Q: The target is a cupin domain-containing protein from Eubacteriales: MNCEKCAEQRDYGMNPYVVNAEQCTIQNRNYRRAVWTGCYLQMTVMSISACEETGPEFHKDMDQYIRVEQGNAIVKVGRRRKCMDLQESMCRGDAVFVPSGNWHNIINIGKIPLKLSVIYAPPHYRKGTVNQTKTDDLHR

The starting antibody Fv, numbered sequentially along its heavy (H:) and light (L:) chains, is: VH: QVQLQESGPGLVKPSETLSLTCAVSGYSDLSHIVFGWIRQPPGKGLEWIGSIFYSGSAKYNPSLKSRVTISVDTSKNQFSLKLSSVTAADTAVYYCAGLDLLNNAKENWGQGTLVTVSS VL: QSVLTQPPSVSAAPGQKVTISCSGSSSNIGSEDVSWYQQLPGTAPKKLIYDDELRASGIPDRFSGSKSGTSATLGITGLQTGDEADYYCGTWDDSRGWVFGGGTKLEIK

Folding the sequences together gives this model.
């Protein structure tokens, strides 16, 4: 079983690394954990409690790829915080691309934790970041 | 064309459970709607009781949480409020409301129903 | 005794402008979006403003909202006798959930 490759909960960046990304994402219990941080991209995994959300966020210097591995969400994306033109639901297997210079928010509308895998290009969080709660993530 | 309608007994005895139902129509997809219960004692301000996603996941006003349950009946497109151990302080007009998470410009309220707690 | 403080009443003549304040803290207005509601006598509340400054569907542009720090303001211009109502601010609070201000009665004289 490839799940054992996630058991150590470390950031394997700068090394070649094979992971079951779905299993790694679903098993994560932290709000955010960095899985692999390289020079040009970073993978993090997130867990958002039922009825919670990320809140509006903005990154001027990076693109994001966000994929739902478990749960149901509403995603909002746009160039203005107060008028995010893209608003859609997402379920398991759906992904959203958030270009640099866009606000975005992700809301868990389901009854179970929302599990997301996120690619940042270039990296955003410090290598090895583990933020147990949303409040921890706001402090970086 | 969205309609929310509260229903239930207008008179409830102290220590009993207040039960209300909100019937919902006119939404194209209920999975994106957050439903809420709000109350207003006569001549007083608004107080949020709680909210529920169509999925059944709910949040409650901490001051009421020990006595309140909100639930959704997806087969009937209804959501309900139960408030236990009522006192005269629970006398109020009770409103149900719906907020479309895909269009926050739209929030719809029912007309409200007065519930009196009296012997 | 809401954590969101509004003046109990304001008054103005028809055609004039009025502002209604809503003061909170960093645990609510300072970190969350503010909504405004109008409640005409004997009716249910109606949303006027959401996300601090955006007008709800069907609301005329003489209603406006703004926020600075931990305070929010509802502005109403071109006052009409039909604007006589109670006005409430609302937002999410970190520990209390959704909270409404105490309400402001607008009198048109």
């Amino acid at each position: 079983m490839n799940c054992e490759k996630c058991a150590e909960q470390r950031d394997y960046g700068m090394n070649p690394y094979v992971v079951n990304a779905e299993q790694c994402t679903i098993q994560n219990r932290n709000y955010r954990r960095a899985v692999w941080t390289g020079c040009y991209l970073q993978m993090t995994v997130m867990s958002i409690s039922a009825c919670e959300e990320t809140g509006p966020e903005f990154h001027k210097d990076m693109d994001q790829y966000i994929r739902v591995e478990q749960g149901n969400a509403i995603v909002k994306v746009g160039r203005r915080r107060k008028c995010m033109d893209l608003q859609e639901s997402m379920c398991r297997g759906d992904a959203v691309f958030v270009p640099s210079g866009n606000w975005h928010n992700i809301i868990n509308i389901g009854k179970i934790p929302l599990k997301l895998s996120v690619i940042y290009a270039p990296p955003h969080y410090r290598k090895g970041t583990v933020n147990q709660t949303k409040t921890d993530d706001l402090h970086r | 064309q969205v309609q929310l309608q509260e229903s239930g007994p207008g008179l409830v005895k102290p220590s009993e459970t207040l039960s209300l139902t909100c019937a919902v129509s006119g939404y194209s997809d209920l999975s994106h709607i957050v439903f809420g219960w709000i109350r207003q004692p006569p001549g007083k301000g608004l107080e949020w009781i709680g909210s529920i996603f169509y999925s059944g996941s709910a949040k409650y006003n901490p001051s009421l949480k020990s006595r309140v349950t909100i639930s959704v009946d997806t087969s009937k497109n209804q959501f309900s409020l139960k408030l236990s151990s009522v006192t005269a302080a629970d006398t109020a007009v009770y409103y149900c409301a719906g907020l479309d998470l895909l269009n926050n410009a739209k929030e719809n309220w029912g007309q409200g129903t007065l519930v009196t707690v009296s012997s | 005794q809401s954590v969101l403080t509004q003046p109990p009443s304001v008054s103005a003549a028809p055609g004039q402008k009025v502002t209604i304040s809503c003061s909170g803290s960093s645990s609510n207005i300072g970190s969350e979006d503010v909504s405004w509601y109008q409640q005409l006598p004997g009716t249910a509340p109606k949303k006027l403003i959401y996300d601090d400054e955006l007008r709800a569907s069907g609301i005329p542009d003489r209603f406006s909202g703004s926020k600075s720090g931990t305070s929010a303001t509802l502005g109403i211009t071109g006052l009409q006798t039909g604007d006589e109502a109670d006005y409430y601010c609302g937002t999410w609070d970190d520990s209390r959930g959704w909270v409404f201000g105490g309400g402001t009665k607008l009198e048109i004289k």

A: Every structure here, and every verdict on binding, comes from computation rather than measurement.

Q: Would a variant with H:S31G and H:S55G outcompete the starting design?

A: No, it is predicted to lose, so the start remains the baseline. H:S55 in CDR-H2 hydrogen-bonds to the backbone of target I109 and rests against G110, while H:S31 only grazes I109. The variant has no reliable pose. Losing the H:S55 hydroxyl may matter, but neither change is tested alone.

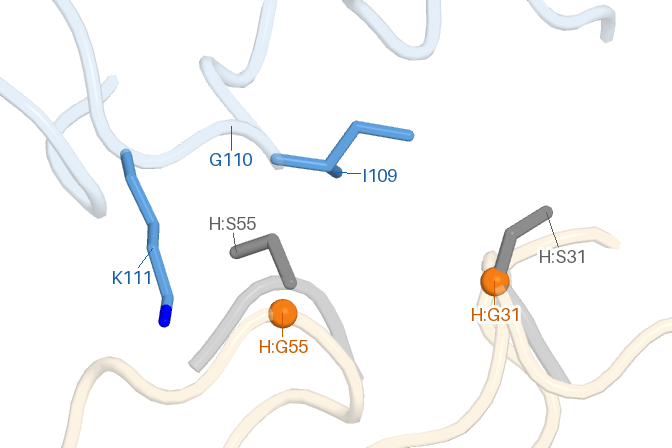
H:S55G and H:S31G near target I109, G110 and K111, with old side chains gray, new ones orange and target residues blue. Dashes in these pictures mark polar contacts in a single prediction; the discussion ignores those that don't recur across predictions.

Q: Do H:S57A and H:L102F improve binding?

A: Yes, predicted binding improves, and both enter the baseline. H:A57 settles against target K111, which serine only brushed. In CDR-H3, H:F102 covers the same strand residues as leucine, I74, Q87 and E88, with a broader face. The gain comes despite H:N104 losing its hydrogen bond to K76 and L:D52 its packing against K82.

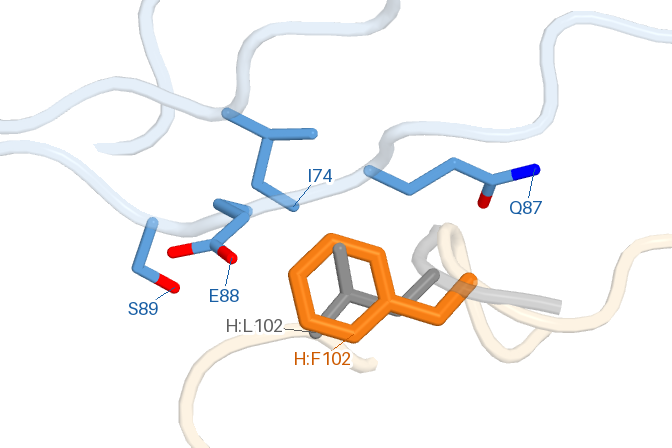
H:L102F beside target I74, Q87, E88 and S89.

Q: Does L:D51Y hurt or help?

A: It is predicted to help, and is kept. This CDR-L2 position retains its backbone hydrogen bond to target K82 and now also lies against that residue. The ring probably suits lysine's long hydrocarbon stem.

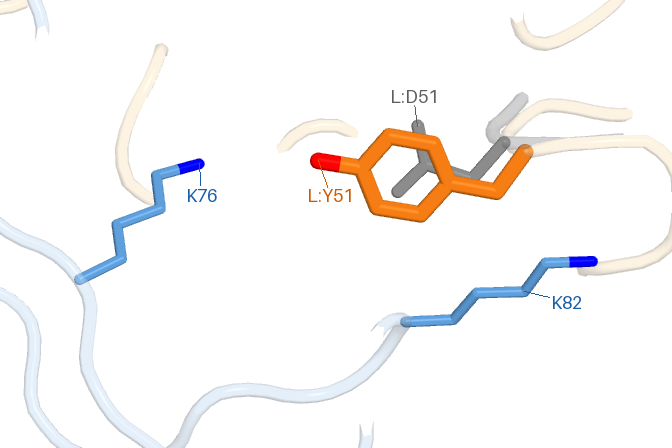
L:D51Y near target K76 and K82.

Q: Would L:Y51H with L:E53Q outcompete the baseline?

A: No, it is expected to lose badly. The changes replace the tyrosine against target K82 and remove the charge that lets L:E53 form a salt bridge with it. No dependable pose emerges, plausibly because both contacts suffer.

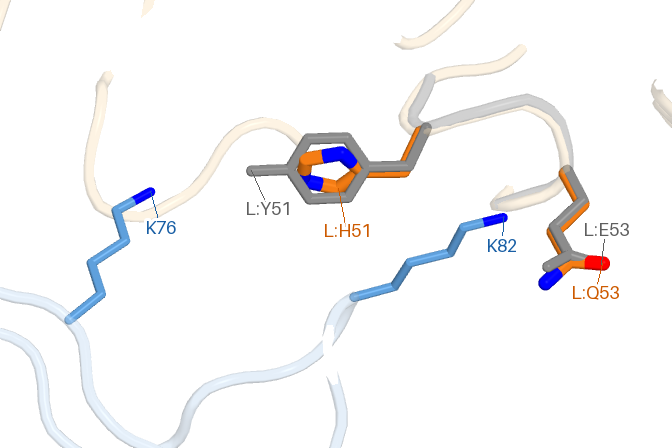
L:Y51H and L:E53Q overlaid on the baseline pose, near target K76 and K82.

Q: Is binding better with H:A58W and H:F102Y?

A: No, computed binding declines sharply. H:W58 only skims target C51, as alanine did. H:Y102 keeps phenylalanine's contacts and adds a hydrogen bond to the S89 backbone. These contacts do not explain the drop, and either change could be responsible.

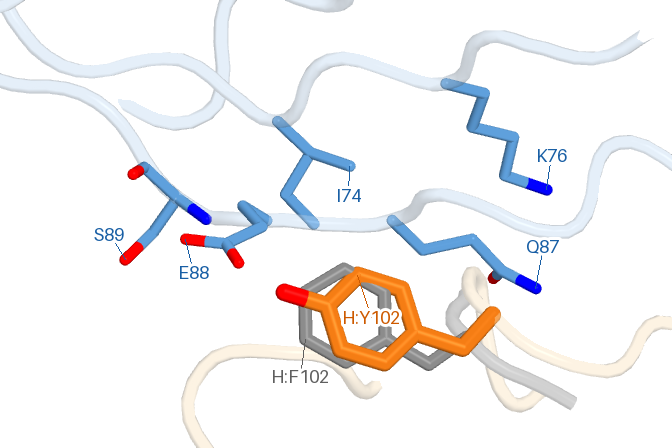
H:F102Y among target I74, K76, Q87, E88 and S89.

Q: Does H:F102L alone help or hurt?

A: It hurts in the model. Leucine still meets target I74 and Q87, but loses E88 and the backbone hydrogen bond that H:F102 makes to Q87 in this baseline. L:E53 gains packing against K82, yet the baseline stands. Phenylalanine probably fills this strand surface better.

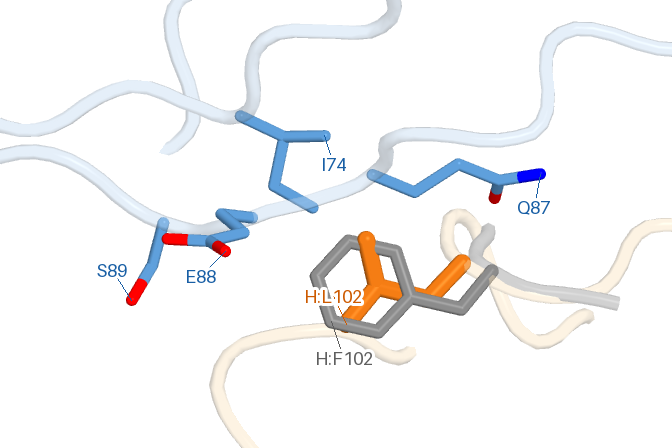
H:F102L beside target I74, Q87, E88 and S89.

Q: Would H:S31N with H:K59P beat the baseline?

A: No, it is predicted to fall behind. H:N31 grazes target I109 much as serine did. H:K59 hydrogen-bonds to the C51 backbone and forms a salt bridge with E52, whereas proline keeps only the packing against C51. Those losses likely outweigh a new hydrogen bond from H:H32 to S89 and added light-chain packing around K82.

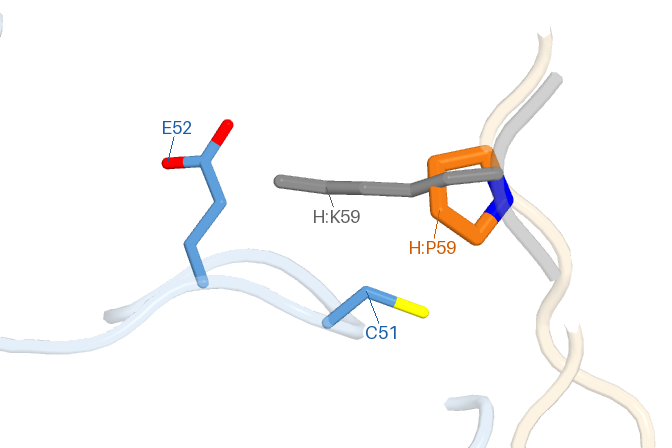
H:K59P next to target C51 and E52.

Q: Do L:Y51P and L:D52Y improve binding?

A: No, predicted binding falls steeply, and the variant cannot be placed with confidence. Proline lacks both tyrosine's ring and a backbone NH, while L:Y52 cannot reproduce aspartate's salt bridge with target K82. Either loss could contribute.

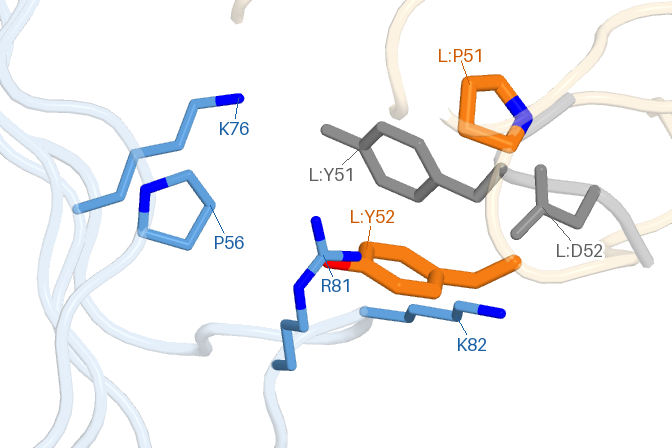
L:Y51P and L:D52Y overlaid on the baseline pose, near target K76, R81 and K82.

Q: Does pairing H:N103F with L:D52Q hurt or help?

A: It is expected to hurt greatly. H:N103 has no lasting target contact, whereas phenylalanine leans on Q87 and forms a backbone hydrogen bond with it. L:L54 also gains contact with K82. However, neutral L:Q52 gives up the K82 salt bridge and merely brushes R81. The missing charge is a likely cause, though it is not isolated.

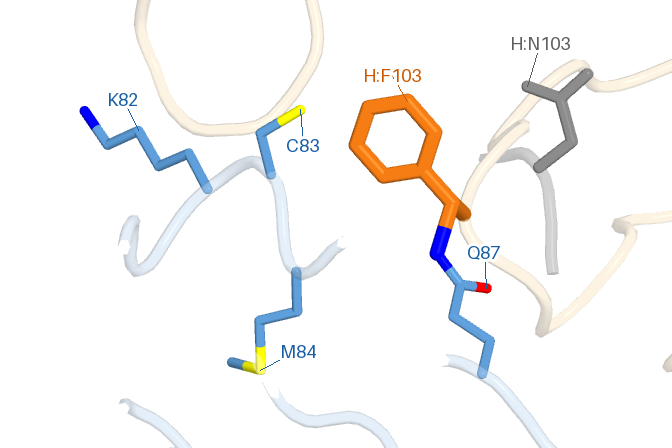
H:N103F near target K82, C83, M84 and Q87.

Q: Would H:I33V with H:N104I outcompete the baseline?

A: Yes, it is predicted to win, and both are carried forward. Neither residue at H:33 in CDR-H1 holds a target contact, and H:104 only skims target K76 before and after. The contacts leave this gain unexplained.

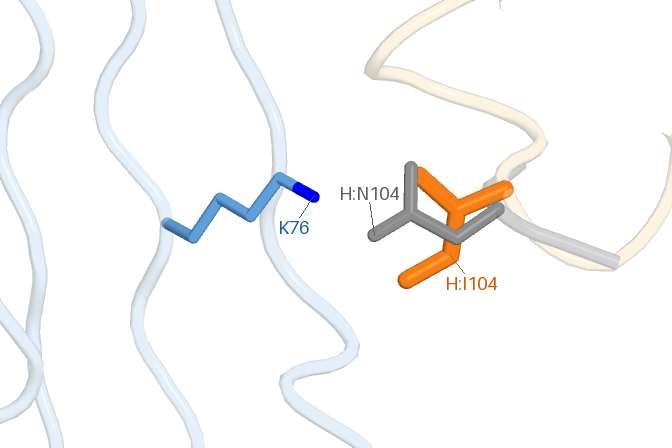
H:N104I near target K76.

Q: Is binding improved by H:F53V and L:Y51E?

A: No, modelled binding is much weaker, with no trustworthy pose. In the baseline, H:F53 lies against target C51 and I109, and L:Y51 against K82. Valine is probably too short to span its site, and glutamate offers charge but no ring. Their effects cannot be separated.

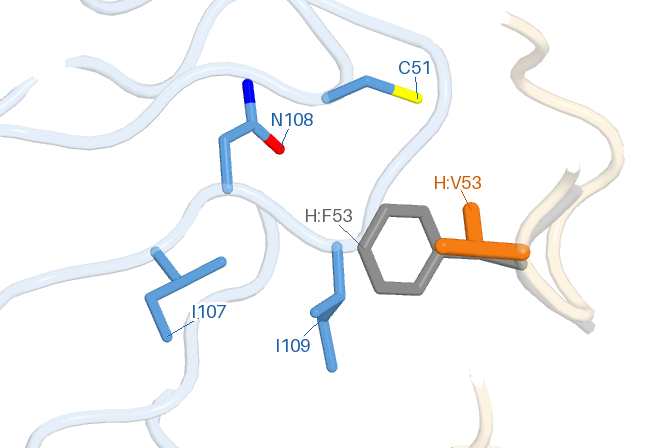
H:F53V near target C51, I107, N108 and I109.

Q: Do H:F53M and H:G56R help or hurt?

A: They are predicted to hurt severely, and the pose is uncertain. Flexible methionine replaces the ring against target C51 and I109. Arginine adds bulk and positive charge where glycine just reaches K111, so crowding or repulsion may contribute too.

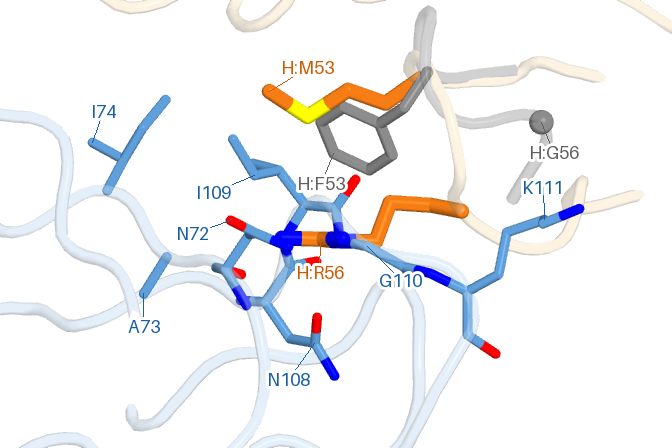
H:F53M and H:G56R overlaid on the baseline pose, near target I109, G110 and K111.

Q: Would H:F102L with L:Y51D outcompete the baseline?

A: No, it is expected to lose by a wide margin. H:L102 still reaches target I74, Q87 and E88, but L:D51 keeps only its backbone hydrogen bond to K82. L:E53 loses its K82 salt bridge, although L:D33 gains one and H:H32 and L:L54 add packing. The result agrees with the single-change steps favoring each aromatic residue.

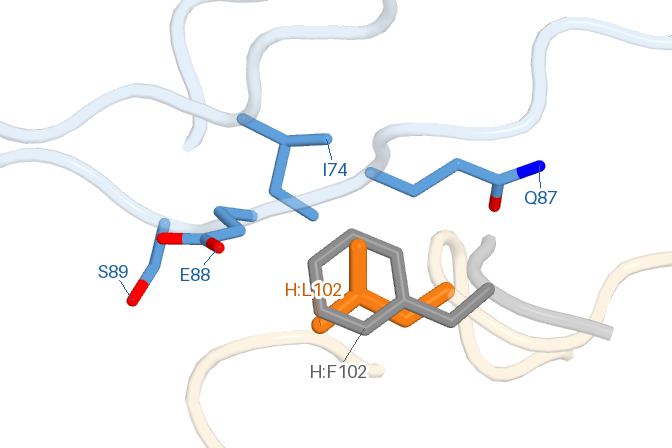
H:F102L beside target I74, Q87, E88 and S89.

Q: Do H:A57E and H:F102L improve binding?

A: No, computed binding drops heavily, and no convincing pose is found. Glutamate replaces the small alanine against target K111, and leucine replaces the ring over I74, Q87 and E88. Leucine already fares worse alone, so glutamate's share is unclear.

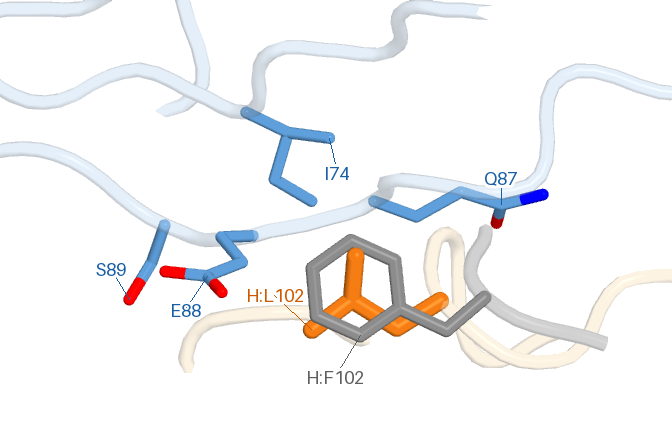
H:F102L near target I74, Q87, E88 and S89.

Q: Which design comes out best?

A: The one carrying H:I33V, H:S57A, H:L102F, H:N104I and L:D51Y. It is predicted to bind far better than the start, with a confidently modelled interface: VH: QVQLQESGPGLVKPSETLSLTCAVSGYSDLSHVVFGWIRQPPGKGLEWIGSIFYSGAAKYNPSLKSRVTISVDTSKNQFSLKLSSVTAADTAVYYCAGLDLFNIAKENWGQGTLVTVSS VL: QSVLTQPPSVSAAPGQKVTISCSGSSSNIGSEDVSWYQQLPGTAPKKLIYYDELRASGIPDRFSGSKSGTSATLGITGLQTGDEADYYCGTWDDSRGWVFGGGTKLEIK

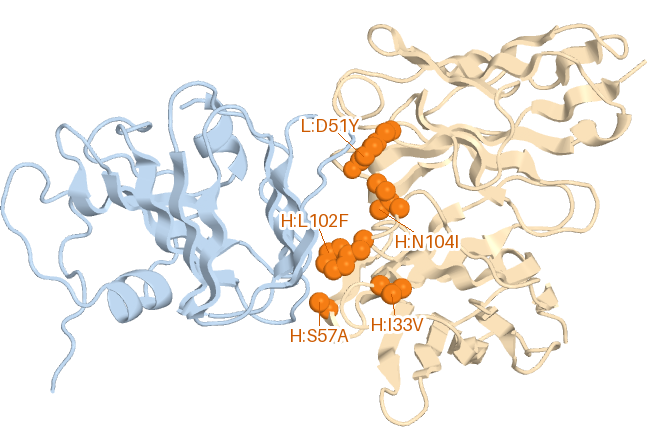
The final complex, with the target pale blue, the binder pale orange and changed side chains as orange spheres.

Q: What does this target want from a binder?

A: The predictions most clearly favor phenylalanine at H:102, over target I74, Q87 and E88, and tyrosine at L:51, against K82. Acidic residues accompany that tyrosine: L:D52 and L:E53 pair with K82, and L:D33 with R81. H:H32 and H:L101 also cover I74, and the H:L101 backbone bonds to K76.

Along the target's loops, the favored design has an aromatic H:F53 against C51 and I109, a hydroxyl at H:S55 for the I109 backbone, a small H:A57 beside K111, and a positive H:K59 for E52 and the C51 backbone. These preferences rest on paired changes and are less certain.

The predictions argue against replacing those rings, neutralizing the acids around K82 or giving up the polar contacts of H:S55 and H:K59. Extra contacts elsewhere do not reliably make up for such losses.